Mutations in a minibinder against Vibrio acylphosphatase

The starting design was a helical minibinder of 89 residues that could not be placed with confidence on its target, acylphosphatase from Vibrio. All structures and outcomes here were predicted computationally, and none was tested at the bench.

Target sequence: MYQKCYKFTVSGTVQGVGFRYFTTMKANELGLLGYVKNLSNGDVEVLASGDKREMEAFECWLEKGPRLANVSKLKKEEADSFSFTDFQIT

Starting design: NNKSGIKLSKKTKKALHKKFRKVFRKIDRKIDKIFAKKLAKAKSKKERKRLRKLKRKAYVLNAILAIIMHEAIENDDVELILLFLKLTQ

Backbone model:
């Protein structure tokens, strides 16, 4: 069994910098399913599922974020499986 | 590309970056709101898929504008900064 499902909470300067778009590009590149959304507290929430290797690469990418972002904290939680068929910006 | 000859201080650049991040964050919220309304009215899976693709394009444009403004501030492009301030009033 190769699929992992995680919820990430990304804190820092992460809204208004294209974070959701670039996260979606990276997730599609890695073949991941799930979503990215802005939270009212200024954080970004990411739900992702995929193979272990790709999920590890994705987590590594999220720690840095896109060029204009400043990620100060990345919280990772195991999540229940889900039935997304793509990666959505919510 | 600095057409004015003016060099912005580090303090001014920090303030402008903060201001424009708020502008682009507000635009993101407007995109969210507009498409939430459109998706709530959508009548088919095909229409919802098309709307989600259009929403993604809107976020792309906003991200591109954020990058352009970041470069304008870093390069002391005062004319472009002033134009964007007027456009985002």

Each candidate was made from the baseline, the best design up to that point. Residues belong to the binder unless identified as the target's.

The first candidate carried L54->E + A66->V, both in helix 2, where the uncertain starting pose left the original contacts unknown. The pair tended to improve predicted binding and became the baseline. V66 lay against target V17, while E54 had no consistent partner. A hydrophobic contact with that target loop may have helped, but neither mutation was tried alone on the starting design.

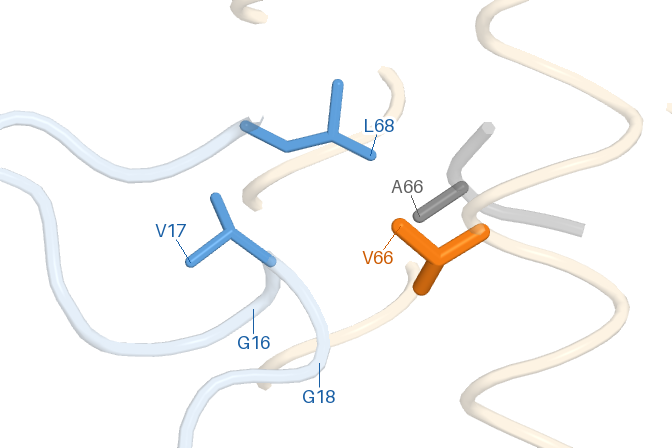
A66->V near target G16, V17, G18 and L68, with the old side chain in gray, the new one in orange and target residues in blue. Each close-up shows one of several predicted models, with close polar atoms joined by dashes; a bond that most other predictions lack is treated as absent in the text.

E71->D shortened a helix 2 side chain that formed a salt bridge with target R67. The mutation made predicted binding little different, and the baseline stayed. D71 kept the bridge, suggesting that either acidic side chain could reach the arginine.

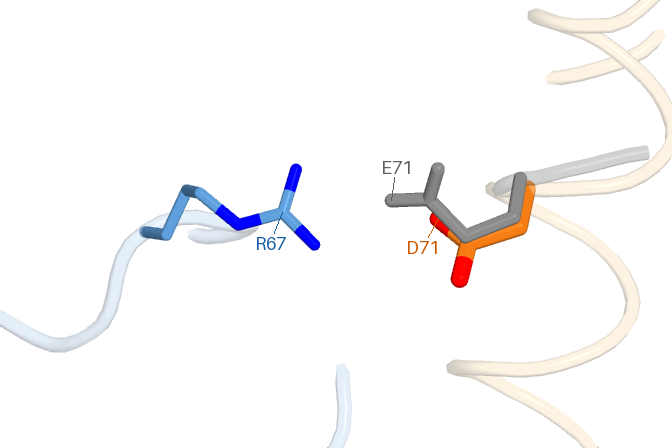
E71->D beside target R67.

V60->I added a carbon to a helix 2 residue resting against target Y21. With it, the modelled complex seemed about as tightly bound, so valine was retained. I60 met the same aromatic ring, and its extra bulk apparently added little.

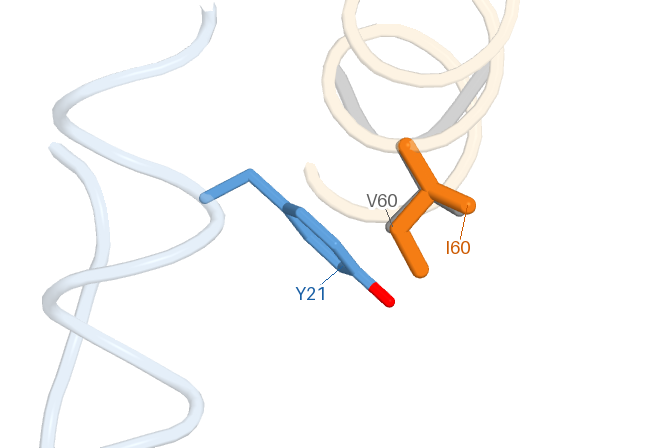
V60->I beside target Y21.

V66->W put a large aromatic side chain where valine had touched target V17. It worsened predicted binding greatly and was dropped. The binder could no longer be placed reliably, probably because tryptophan needed more room than there was between helix 2 and the target loop.

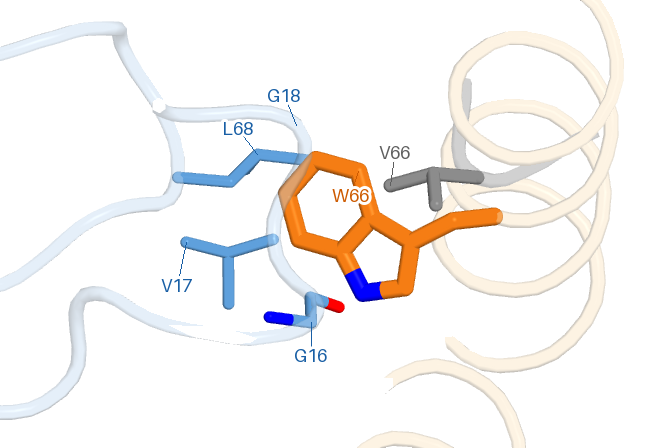
V66->W with target G16, V17, G18 and L68.

R21->Y + V66->W combined that tryptophan with a change in helix 1. R21 had lain against target T13, G16 and V17, and V66 against target V17. The pair made predicted binding much weaker and was discarded. Again no dependable pose emerged. Tryptophan alone had been enough to do that, so little could be said of the tyrosine except that it brought no rescue.

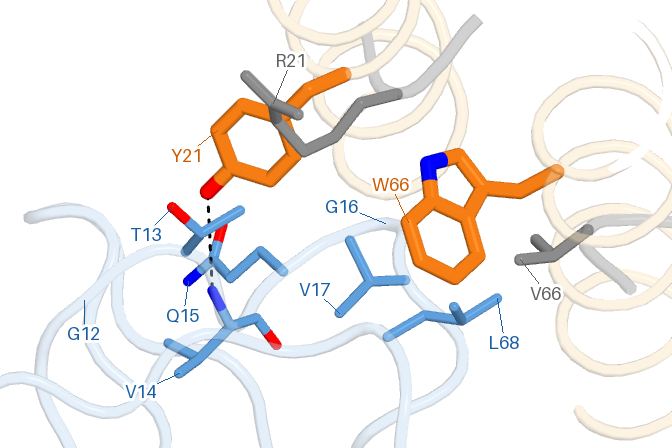
R21->Y + V66->W with target G12 through V17 and L68.

E71->Y exchanged the glutamate paired with target R67 for an uncharged aromatic residue. With this mutation, the predicted complex seemed more loosely bound, and E71 stayed. The binder's position became uncertain. Since aspartate had been tolerated, the negative charge was probably what mattered here.

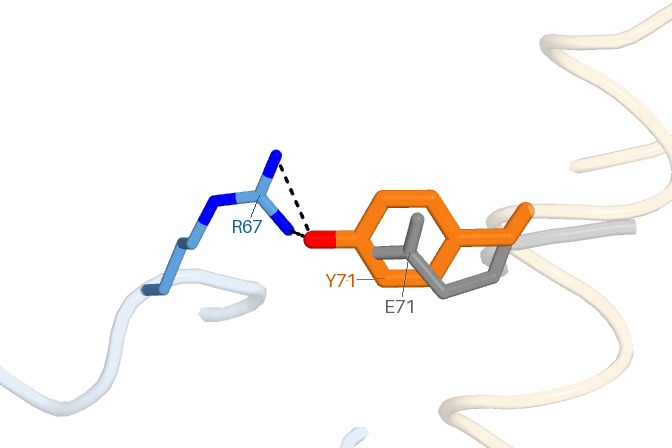
E71->Y beside target R67.

R56->A cut back a helix 2 arginine that hydrogen bonded to the backbone of target F87. It tended to leave predicted binding alone and was not carried forward. A56 had no lasting contact, while Y59 gained a hydrogen bond to target R20. Either the arginine's bond was worth little or the new one made up for it.

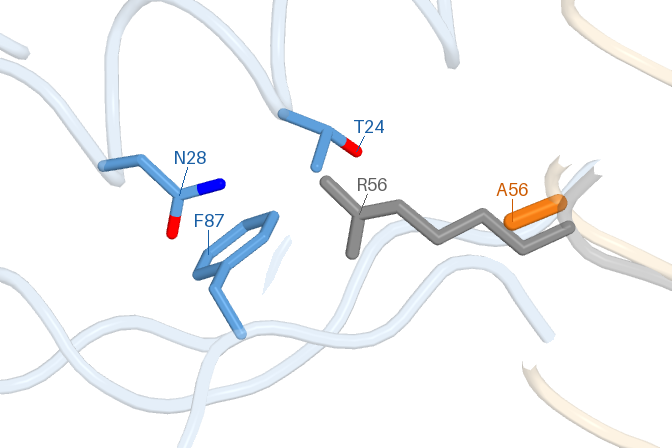
R56->A with target T24, N28 and F87.

V66->N replaced the valine against target V17 with a polar residue of similar size. This made predicted binding far weaker, and the baseline was unchanged. No reliable placement remained. Bulk was an unlikely cause this time, and the amide may instead have been shielded from water without finding hydrogen bond partners.

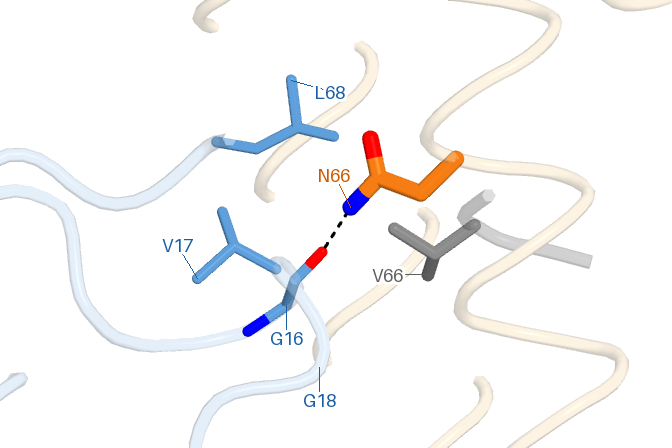
V66->N with target G16, V17, G18 and L68.

A63->D introduced a negative charge in helix 2, where alanine had touched target Y21. With it, the modelled complex seemed more tightly bound, and this candidate became the baseline. D63 nestled against target G18, R20 and Y21, hydrogen bonded to the backbone of the latter two, and formed a salt bridge with target R20. Elsewhere, R21 gained a hydrogen bond to the backbone of target Q15, D28 gained one to target N38, and R56 moved its bond from target F87 to target Q88. F24 lost contact with target G16, and D32 lost its salt bridge to target R20. The likely reason for the gain was that backbone NH groups at the start of a target helix, together with an arginine, made a good site for a carboxylate.

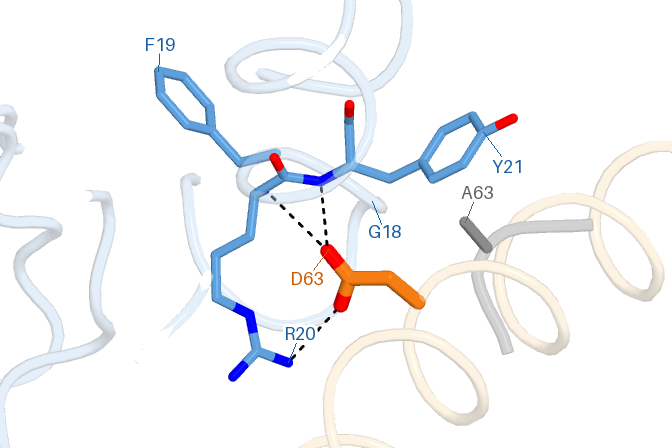
A63->D with target G18, F19, R20 and Y21.

V66->A restored the original alanine where valine now touched target G16 and V17. It improved predicted binding greatly and was adopted as the baseline. A66 still met target V17. F24 regained target G16, V60 settled against target Y21 and I67 reached target G18, while R21 let go of target Q15 and G16. The smaller nonpolar side chain probably let helix 2 seat better with D63 in place. The valine had arrived in a successful pair, but that had not made it the best residue for this position.

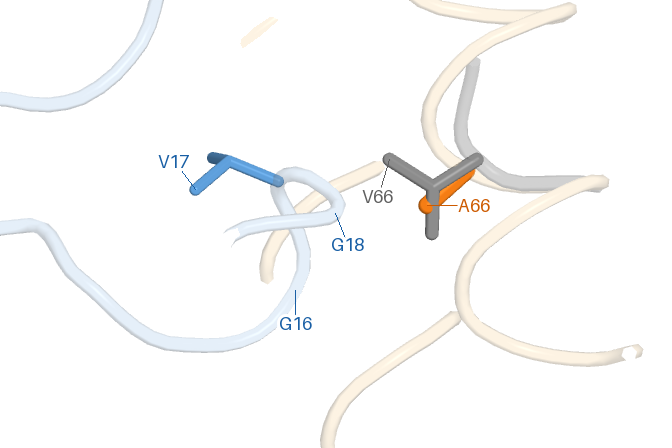
V66->A with target G16, V17 and G18.

A66->W + I67->F enlarged neighbouring residues of helix 2. A66 had touched target V17, and I67 had lain against target G18, Y21 and F22. Together the mutations made predicted binding much weaker, and neither was kept. W66 hydrogen bonded to the backbone of target G16 and touched target V17, G18 and F22, while F67 retained only target Y21. R21 regained target G16, but F24 lost it, and R56 and Y59 parted from target Q88 and I89, respectively. The added bulk may have levered the rest of the binder away, though the phenylalanine's share could not be separated.

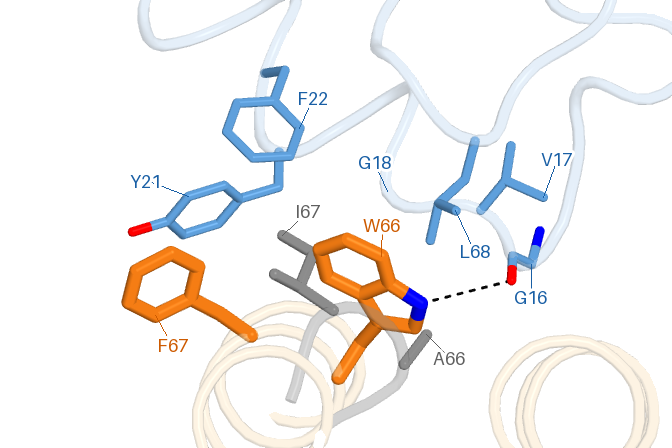
A66->W + I67->F with target G16, V17, G18, Y21, F22 and L68.

H17->M + V60->I changed a helix 1 histidine that grazed target L68 and the valine resting on target Y21. With both, the modelled complex seemed more loosely bound, and the baseline stood. M17 found no stable partner, I60 only brushed target Y21 and I89, and H70 lost its hydrogen bond to the backbone of target G16. That loss may have contributed. V60->I had been neutral alone, but on an earlier baseline, so the methionine could not be assigned the blame.

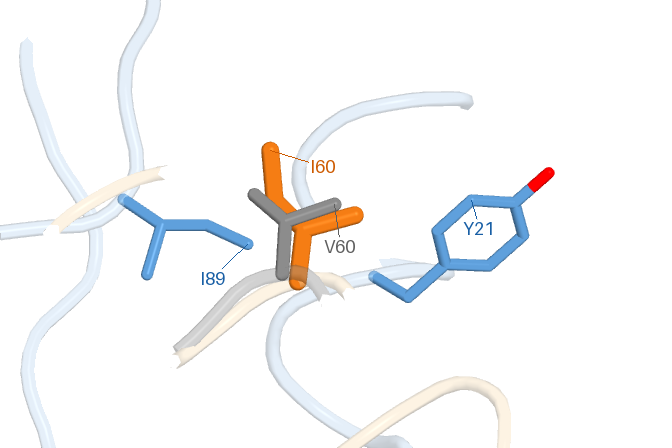
V60->I with target Y21 and I89.

R21->T shortened the helix 1 residue lying across target T13 and V17. It tended to leave predicted binding where it was, and arginine remained. T21 touched only target V17, while R29 gained a hydrogen bond to target Q15. A long, positively charged side chain therefore appeared dispensable here.

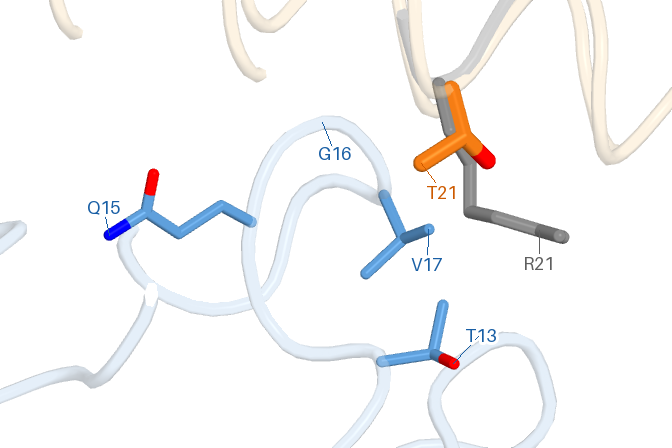
R21->T with target T13, Q15, G16 and V17.

I67->Q put a polar side chain in place of the isoleucine against target G18, Y21 and F22. The mutation made predicted binding weaker and was set aside. Q67 kept contact with target F22 alone. The branched hydrocarbon of isoleucine probably covered this aromatic patch better than a flexible side chain ending in an amide.

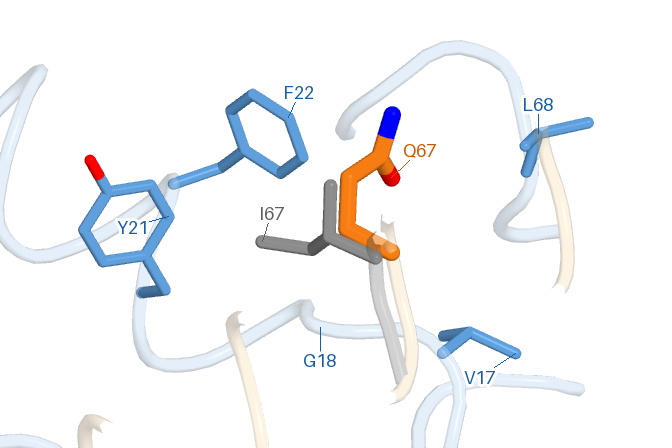
I67->Q with target V17, G18, Y21, F22 and L68.

R56->P placed proline within helix 2, where arginine now rested against target Q88 and I89. With it, the predicted complex seemed far more loosely bound, and R56 was kept. P56 only skimmed those residues, and H70, well along the helix, lost both its hydrogen bond to the backbone of target G16 and its contact with target V17. Alanine had been tolerated here on an earlier baseline, so distortion of the helix by proline was a likelier cause than removal of the arginine.

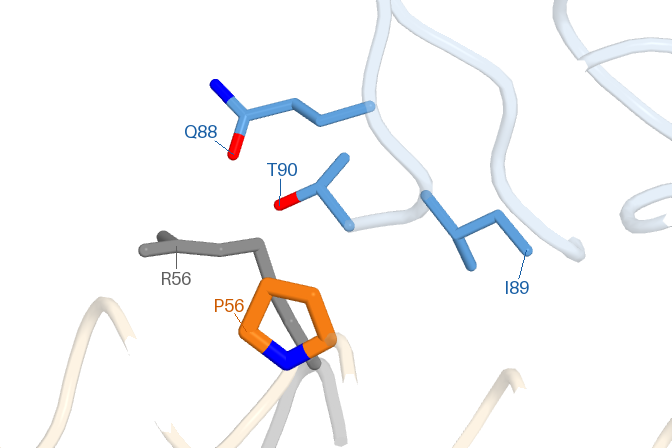
R56->P with target Q88, I89 and T90.

E74->Y replaced a helix 2 glutamate that formed a salt bridge with target R67 and touched target L68. It tended to leave predicted binding unchanged and was not adopted. Y74 lay against both residues without the bridge. Packing by the ring may have compensated for the lost charge, something tyrosine had apparently not managed at position 71.

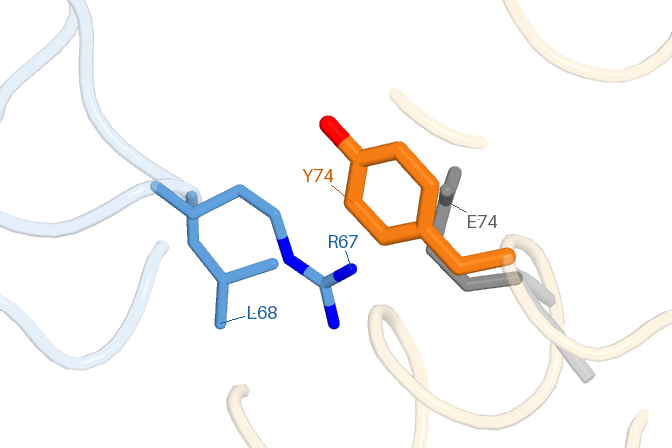
E74->Y with target R67 and L68.

F20->I removed an aromatic ring from helix 1, at a position in glancing contact with target G16. The mutation made predicted binding much the same, and the baseline was retained. I20 had no persistent contact, and F24, V60 and A66 lost their packing against target G16, Y21 and V17, respectively. The contacts did not explain why those losses cost so little.

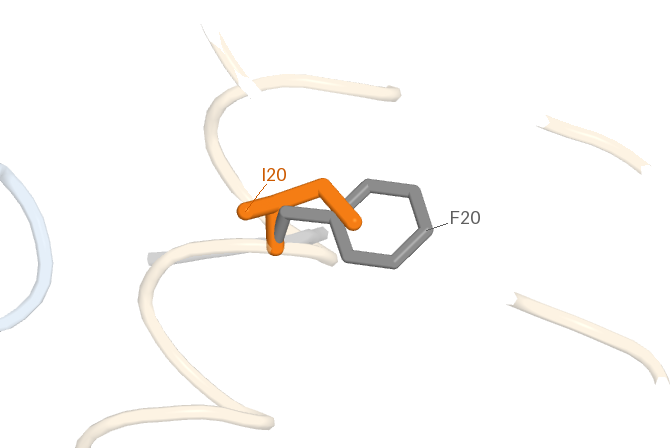
F20->I, with no target residue near enough to be drawn.

The best design overall was the baseline established by V66->A, which had a confidently modelled interface and was predicted to bind far better than the start. Because position 66 had returned to alanine, it differed from the starting design only by L54->E + A63->D. The aspartate had helped as a single mutation, whereas the contribution of E54 was never isolated.

Final design: NNKSGIKLSKKTKKALHKKFRKVFRKIDRKIDKIFAKKLAKAKSKKERKRLRKEKRKAYVLNDILAIIMHEAIENDDVELILLFLKLTQ

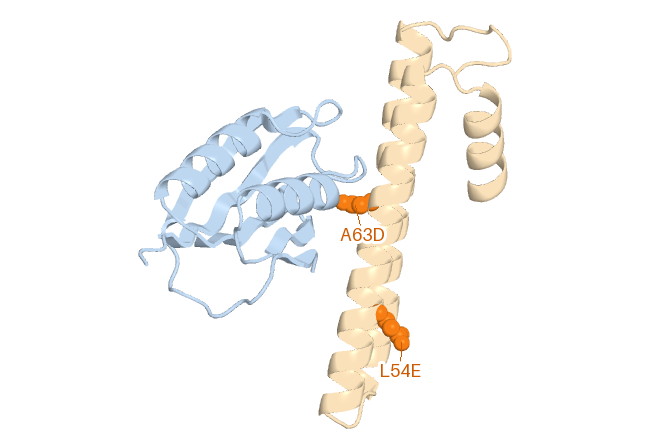
The whole final complex, with the target in pale blue, the binder in pale orange and the side chains changed by L54->E + A63->D as orange spheres.

The predictions favored a binder that laid helix 2 across the target's Q15 to G18 loop and the helix following it. At the centre, they favored aspartate at 63 to meet target R20 and the nearby backbone, a small nonpolar residue at 66 against target V17, and hydrophobic isoleucine at 67 against target Y21 and F22. Alanine was preferred to valine at 66 once D63 was present. Position 71 called for an acid, of either length, facing target R67.

Around this core, H70 bonded to the backbone of target G16, Y59, V60 and I64 added packing, and F24, R25 and D28 of helix 1 met target G16, Q15, R20 and N38. Of these binder positions, only 60 was varied. Positions 20, 21, 56 and 74 each tolerated a substitution without predicted gain. The changes to avoid, according to the predictions, were a bulky or polar residue at 66, a polar one at 67, loss of the acid at 71, and proline within helix 2 at 56.